# Reading a minibinder interface, change by change

The target is a large polyvalent protein associated domain-containing protein, possibly just one domain of it: MANDRYIVEQEFEHAGYKCVVTFNVMGHRCGYVGIPKNHPLYGKEYSDYLEIKKADVGDRKISGIFSLLGACLDKDERIRIEAYFQCHGGITFSDGGENSNYPIESDLWWFGFDCGHAGDKADLNYAIEKFPKQAEQLKMQKRINDMYPIEGDIIRTEEYVADECKKLAEQLKEFE

The starting binder is a 74-residue minibinder: SLLAQIVAASHNRFPGDPERALEAMVRVVREELGEPSDELKRYALALFEEASRRGLERLEVADVAEPIDRRFGN

The two are predicted to dock like this:
Amino acid sequence: MANDRYIVEQEFEHAGYKCVVTFNVMGHRCGYVGIPKNHPLYGKEYSDYLEIKKADVGDRKISGIFSLLGACLDKDERIRIEAYFQCHGGITFSDGGENSNYPIESDLWWFGFDCGHAGDKADLNYAIEKFPKQAEQLKMQKRINDMYPIEGDIIRTEEYVADECKKLAEQLKEFE
Amino acid sequence: SLLAQIVAASHNRFPGDPERALEAMVRVVREELGEPSDELKRYALALFEEASRRGLERLEVADVAEPIDRRFGN
Repeated sequence: MANDRYIVEQEFEHAGYKCVVTFNVMGHRCGYVGIPKNHPLYGKEYSDYLEIKKADVGDRKISGIFSLLGACLDKDERIRIEAYFQCHGGITFSDGGENSNYPIESDLWWFGFDCGHAGDKADLNYAIEKFPKQAEQLKMQKRINDMYPIEGDIIRTEEYVADECKKLAEQLKEFE
Repeated sequence: SLLAQIVAASHNRFPGDPERALEAMVRVVREELGEPSDELKRYALALFEEASRRGLERLEVADVAEPIDRRFGN
């Protein structure tokens, strides 16, 4: 239960999949959706290509930053998992399997996204409260960040990240 | 140390911009510890440039404290 790196803010099920929201010592949240062994994407890395070509995606939007970089396509215009599924900043995490312990103990395979990108703001006041062993370091970080604020960055709330998990879970369900 | 905390936090605010990280570090060091030496500024800039080149968006205080404290007596 004592963890100096992150806390689990929510565990819930949506569309038949386990969802987890974390808040980490850097002051931002991540969302995770765990799929079971019988899911077609179990064990796949977020950088793996789907058998679906971009031309066959229809009106589905490709996740933002990856569409701008064009890095999600191979020579045959196949799309990577990280860009195909729409969530905050695209899927940036894949890991898990039997007896895995992150984000929680399970046998699930997890896909996740991170709210620590451009446009996102760390919630350092909350991080100082939740991670007292790191509070001195976090207070110095907050002091420097407050001296150089970024206009328009937004703290992504627990509720926002939970909603993003639900959207990702629904898309993973449709993919079955 | 306080110096290591300032250095890490300065990089973490501007991980792709060593000159701005240095500027932030100098400002806070001046307020807390007195005018930073030219040696400290050169060392910190080199550290920020290396971290930026390696794509390190975050430095932990523990990762930088020993070499900083050895060189600058904190």

Binder helices 1 and 2 lie against a target helix bearing Met140, Gln141, Arg143, Ile144 and Met147, and against Tyr148 in the following loop. Binder helix 4 reaches the target's Gln137 and its loop residues Arg5 and Met26. Every change is made to the binder, and every three-digit residue number belongs to the target.

All structures and outcomes here come from computation, with no affinity measured. The starting binder is the first running best.

## 1. What does E31I + R58Q do?

Prediction: The pair is strongly damaging. Glu31 in helix 2 forms a salt bridge with Arg143, which isoleucine cannot make. Arg58 in helix 4 rests on target Met26, close to the like-charged target Arg5. Glutamine removes that positive charge, but the design has no reliable placement to show any benefit.

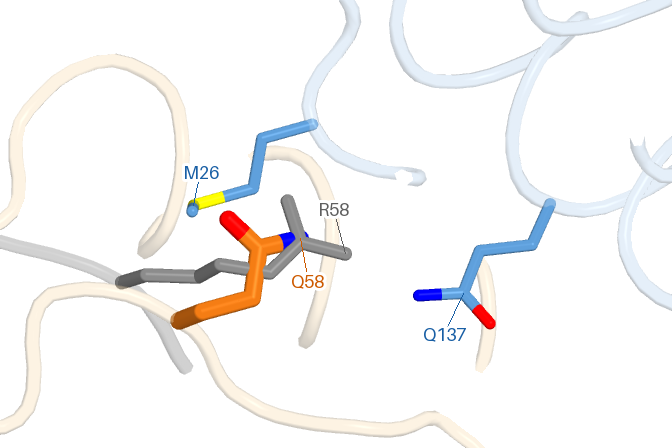
R58Q near target Met26 and Gln137, with the old side chain gray, the new one orange and target residues blue. Here and below, any dashes link polar atoms that lie close in one sampled model; only those that persist from model to model count as bonds in the text.

## 2. How does R13Y + R58F fare?

Prediction: Binding is expected to suffer badly. Arg13 in helix 1 lies along Ile144, Asn145, Tyr148 and Ile150 and hydrogen-bonds to the Tyr148 backbone. A rigid ring probably cannot copy that reach. The binding pose becomes uncertain, so the effect of Phe58 is unreadable.

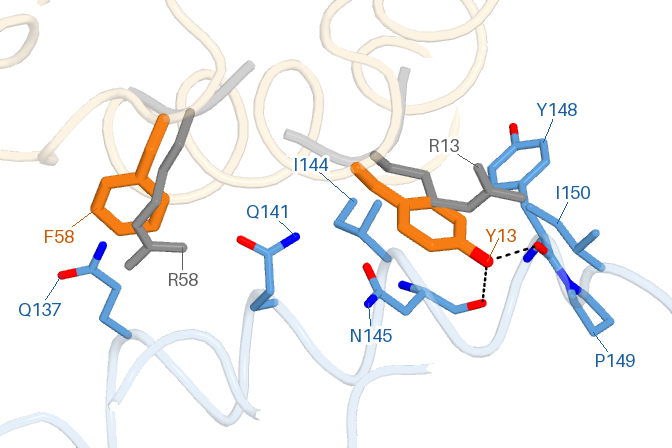
R13Y + R58F with target Gln137, Ile144 and Tyr148.

## 3. What follows from R13D + R20Y?

Prediction: Heavy damage results, and no dependable pose emerges. Aspartate is short and cannot normally donate Arg13's hydrogen bond. Arg20 in helix 2 only grazes Tyr148, making position 13 the likelier cause.

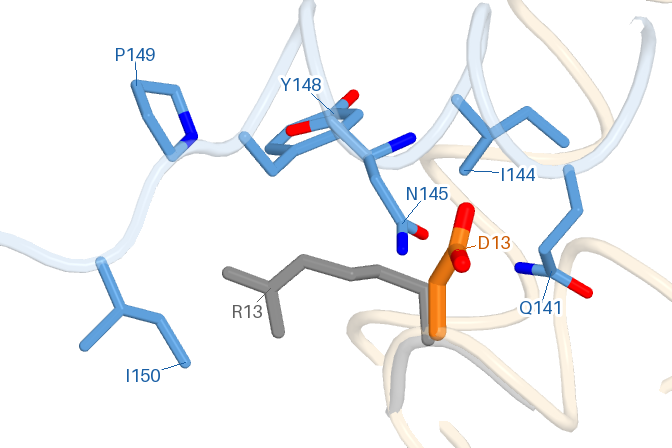
R13D overlaid on the running best's pose, near target Ile144, Tyr148 and Ile150.

## 4. What about N12P + E32R?

Prediction: This design is severely damaging, with no convincing complex. Asn12 hydrogen-bonds to Gln141, and proline removes that amide while probably straining helix 1. Glu32 in helix 2 pairs with Arg143, where another arginine would bring repulsion.

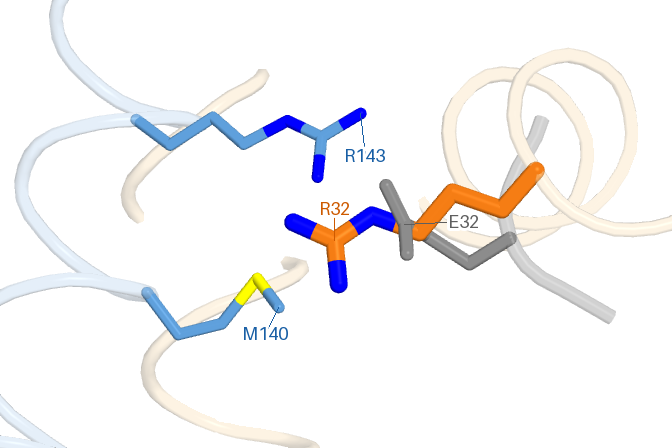
E32R overlaid on the running best's pose, beside target Met140 and Arg143.

## 5. Where does A9S + A24M lead?

Prediction: It is very damaging, leaving the binder's position unresolved. Ala9 in helix 1 nestles against Met140, Gln141 and Ile144, while Ala24 in helix 2 meets Tyr148. Added polarity at the first or bulk at the second may spoil a close fit.

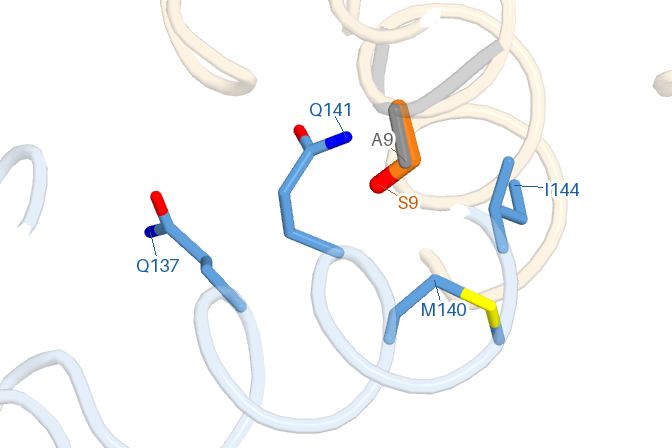
A9S overlaid on the running best's pose, among target Met140, Gln141 and Ile144.

## 6. What happens with A9S + V61A?

Prediction: The damage is large. Ser9 keeps its other contacts but loses Ile144. In helix 4, Val61's packing against Gln137 gives way to a backbone hydrogen bond from the smaller alanine, and binder Glu60 loses its salt bridge with target Arg5. Reduced nonpolar contact may contribute.

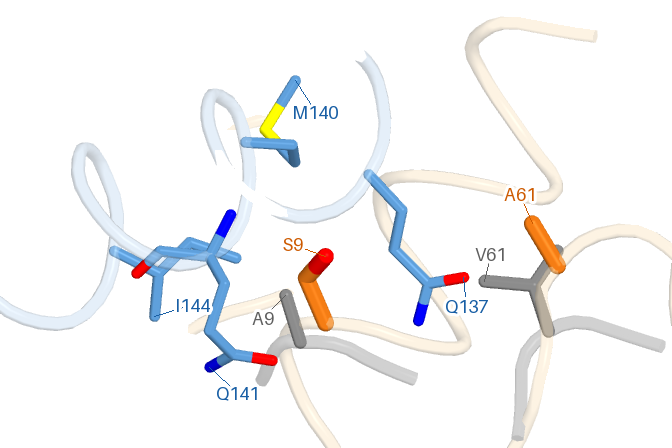
A9S + V61A with target Gln137, Met140, Gln141 and Ile144.

## 7. How does E32K + V61Q compare?

Prediction: It proves highly damaging and yields no trustworthy pose. Lysine, like arginine earlier, puts positive charge where Glu32 paired with Arg143. Glutamine also replaces the compact valine against Gln137, so charge reversal is a plausible cause but is not isolated.

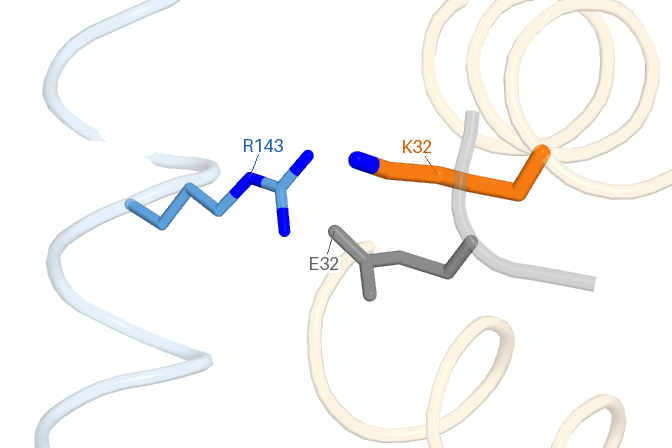
E32K overlaid on the running best's pose, facing target Arg143.

## 8. What comes of A24V + R27P?

Prediction: These changes are markedly damaging. Val24 still contacts Tyr148, but Pro27 gives up Arg27's packing on Met147 and merely brushes Tyr148. Proline lacks a backbone NH and valine favors helices less than alanine, so helix 2 may also suffer.

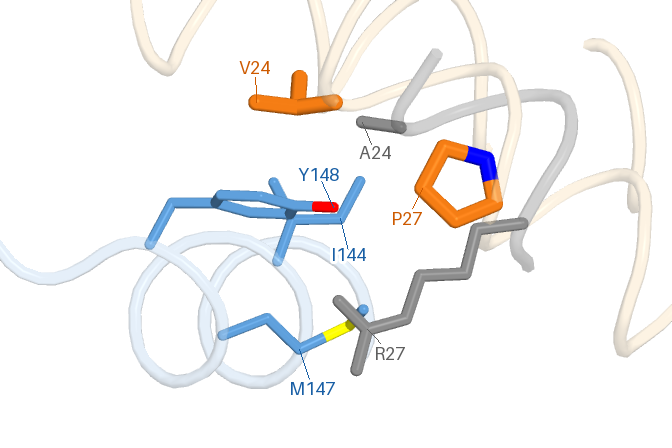
A24V + R27P near target Ile144, Met147 and Tyr148.

## 9. What does R58M + L59F do?

Prediction: The pair is strongly advantageous and becomes the running best. Met58 keeps the contact with target Met26, adds Gln137 and Gln141, and removes the positive charge near target Arg5. Its helix 4 neighbor Leu59 had no consistent contact, whereas Phe59 lies against target Val25, Met26, Gln134 and Gln137.

Binder Gln5 gains contacts with Gln137, and Asn12 with Gln141, while Glu60's salt bridge and Val61's packing disappear. Greater nonpolar burial and less repulsion probably outweigh those losses, though neither change can be credited alone. Both carry forward.

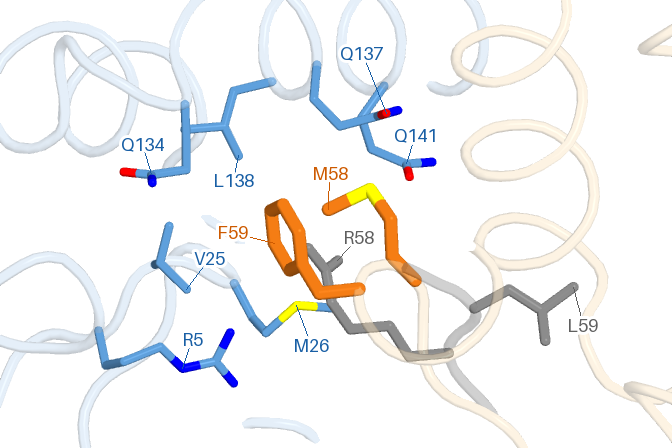
R58M + L59F with target Arg5, Val25, Met26, Gln134, Gln137 and Gln141.

## 10. How does A9P + E31Q fare?

Prediction: It is sharply damaging. Pro9 loses Ile144, and binder Gln5 detaches from Glu136 and Gln137, perhaps because proline distorts helix 1. Gln31 matches glutamate in size but lacks its charge, so the Arg143 salt bridge goes, leaving a faint contact with Met147.

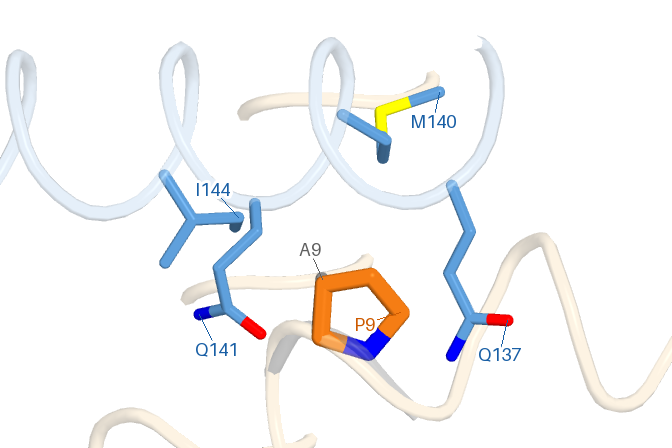
A9P among target Gln137, Met140, Gln141 and Ile144.

## 11. What follows from R20E + F59H?

Prediction: Major damage is expected, with no credible pose. Histidine is smaller and more polar than Phe59 and probably suits target Val25 and Met26 less well. The charge reversal at position 20, on the fringe near Tyr148, may also matter.

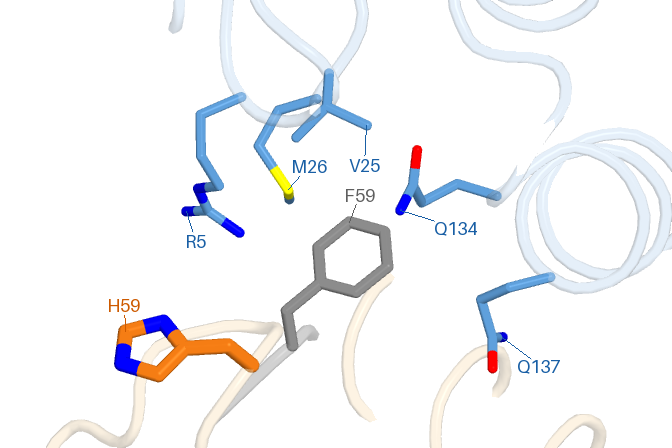
F59H overlaid on the running best's pose, near target Val25, Met26, Gln134 and Gln137.

## 12. What about A9Q + S10H?

Prediction: The combination is deeply damaging, and the binder cannot be placed reliably. Ala9 sits tight against the target helix, with Ser10 just skimming Ile144. Enlarging both may push helix 1 away.

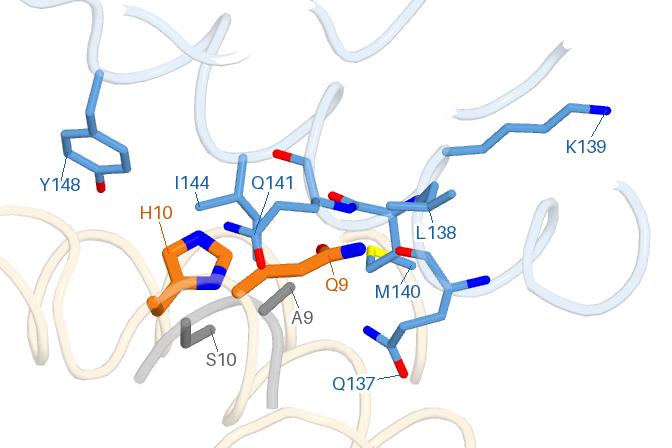
A9Q + S10H overlaid on the running best's pose, near target Met140, Gln141 and Ile144.

## 13. Where does F14M + R27F lead?

Prediction: It is strongly damaging. Met14, in the loop after helix 1, retains phenylalanine's contact with Tyr148. In the running best, Arg27 lies against Met147 and Tyr148 and hydrogen-bonds to the latter; Phe27 keeps only Met147. Binder Arg20 and Glu23 pick up Tyr148, but binder Val28 trades Ile144 and Met147 for Arg143, suggesting a poorer seat for helix 2.

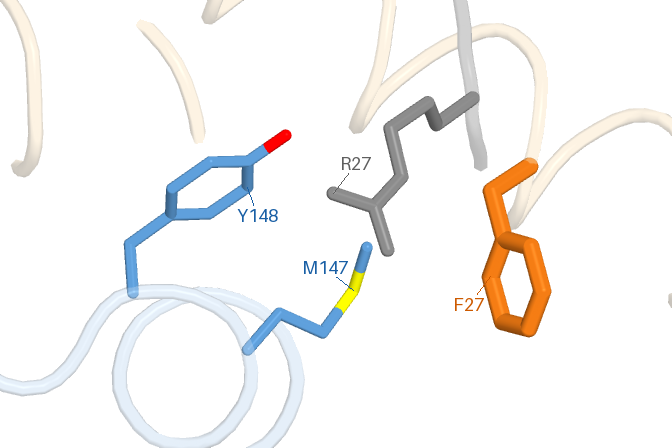
R27F beside target Met147 and Tyr148.

## 14. What happens with R27V + E31I?

Prediction: The damage is substantial. Both branched, nonpolar side chains hardly reach the target, and the Tyr148 hydrogen bond and Arg143 salt bridge vanish. Binder Arg13 loses its packing on Tyr148, and Val28 on Met140. Phe59's new contact with Leu138 apparently cannot compensate.

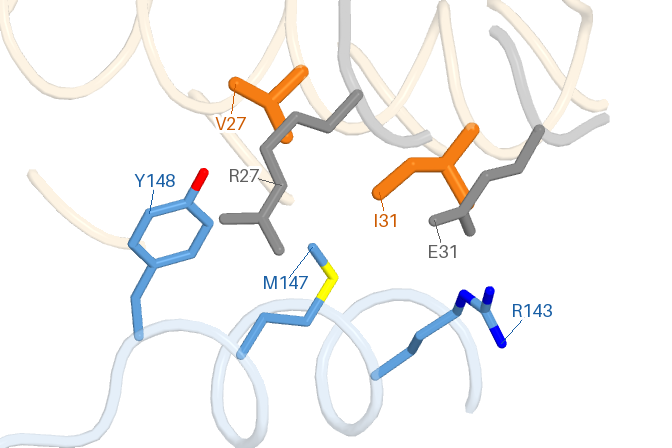
R27V + E31I with target Arg143, Met147 and Tyr148.

## 15. How does S10Y + R27I compare?

Prediction: This design is severely damaging and has no well-defined pose. Isoleucine lacks Arg27's length and hydrogen-bonding tip, while tyrosine may crowd the space beside Ile144. Either could be responsible.

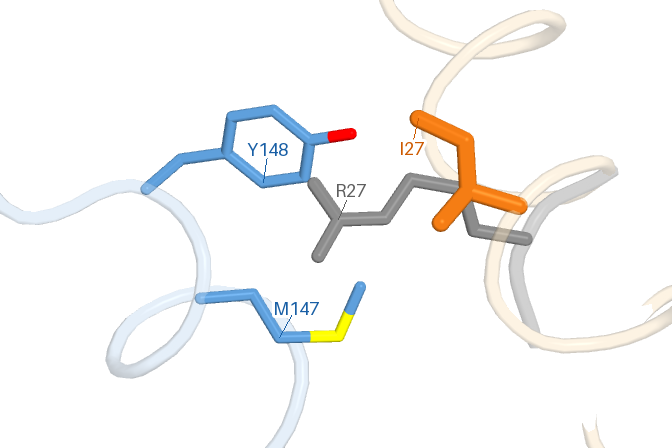
R27I overlaid on the running best's pose, near target Met147 and Tyr148.

## 16. What comes of A8T + E32I?

Prediction: The outcome is very damaging. Thr8 in helix 1 firms up alanine's marginal contact with Gln137. Ile32 still touches Arg143 but forms no salt bridge, hinting that charge matters here beyond packing. The binder's Gln5 also loses Glu136, Val28 loses Met140, and Met58 loses Gln137.

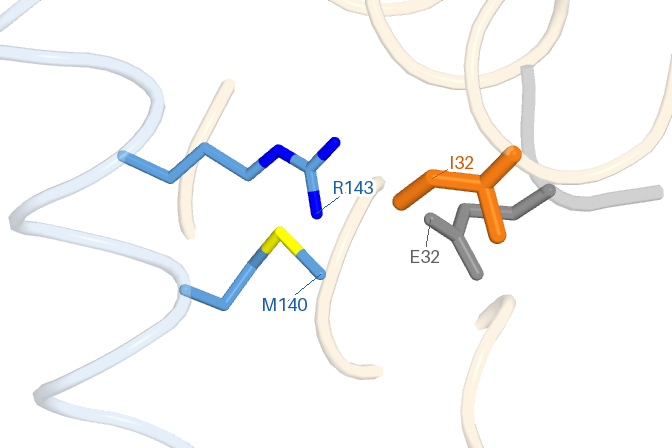
E32I beside target Met140 and Arg143.

## 17. What does R13I + E31T do?

Prediction: Together they are heavily damaging, leaving the pose in doubt. Isoleucine cannot make Arg13's hydrogen bond to the Tyr148 backbone, and threonine cannot replace Glu31's charge at Arg143. Two polar anchors probably go at once.

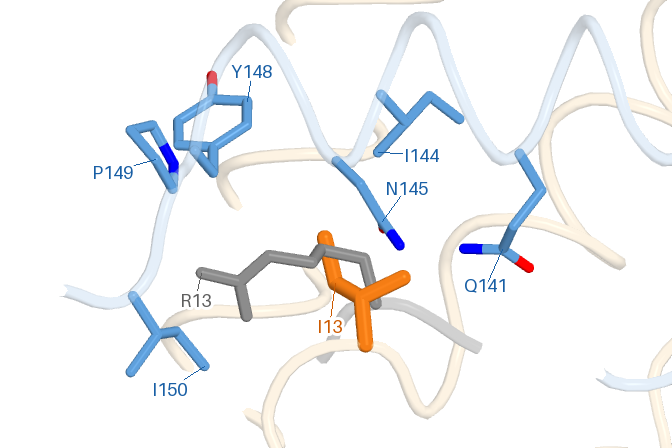
R13I near target Ile144, Asn145, Tyr148 and Ile150.

## 18. How does Q5A + A62R fare?

Prediction: The pair is advantageous and becomes the running best. In helix 1, Ala5 keeps the backbone hydrogen bond to Gln137 but gives up glutamine's packing there and its hydrogen bond to Glu136. Binder Ala9 also loses Ile144. In helix 4, Ala62 had no stable contact, whereas the long Arg62 lies along Gln137 and hydrogen-bonds to Gln134. That reach may explain the gain, although neither change is tested alone.

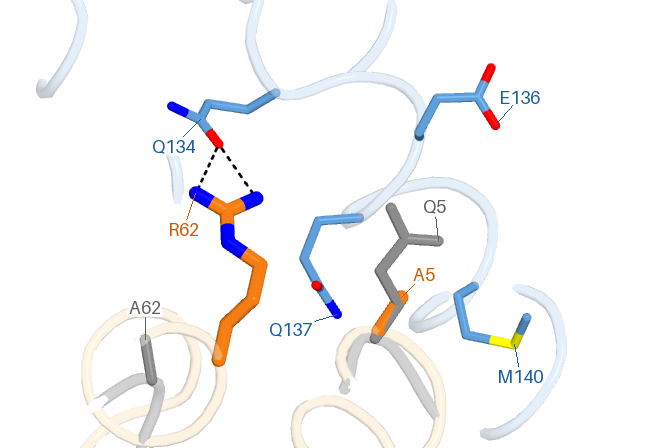
Q5A + A62R with target Gln134, Glu136, Gln137 and Met140.

## The overall best design

Carrying Q5A + R58M + L59F + A62R, it is predicted to bind far better than the start: SLLAAIVAASHNRFPGDPERALEAMVRVVREELGEPSDELKRYALALFEEASRRGLEMFEVRDVAEPIDRRFGN

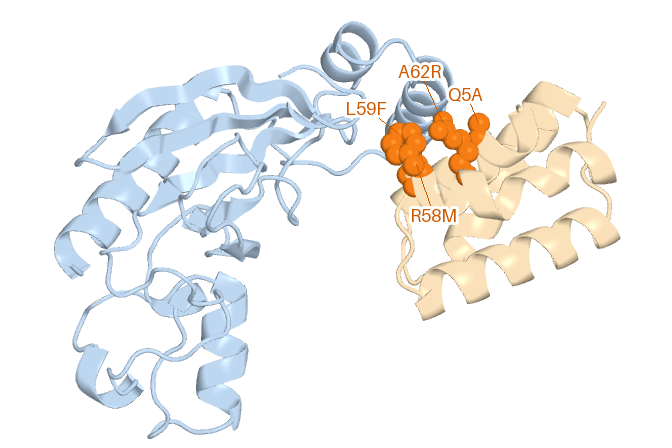
The whole final complex, with the target pale blue, the binder pale orange and side chains differing from the start as orange spheres.

## What this target wants from a binder

Because changes always come in pairs, preferences at single positions are inferences. On helix 4, the predictions favor a flexible, uncharged Met58 and an aromatic Phe59 covering target Val25, Met26 and Gln137, with a long hydrogen-bond donor at 62 reaching Gln134. Glu57 in the preceding binder loop supplies a salt bridge to target Arg5.

On helices 1 and 2, they favor keeping acidic side chains at 31 and 32 for Arg143, and arginines at 13 and 27, which combine packing with hydrogen bonds at Tyr148. Binder Ile6 and Val28 provide nonpolar cover for Met140, Asn12 bonds to Gln141, and Phe14 meets Tyr148. Small residues suit 9, 10 and 24, and alanine suffices at 5.

The predictions disfavor designs that put proline in these helices, add bulk at the tight positions, neutralize or reverse the charges facing Arg143, replace Arg13 or Arg27, or make position 59 more polar.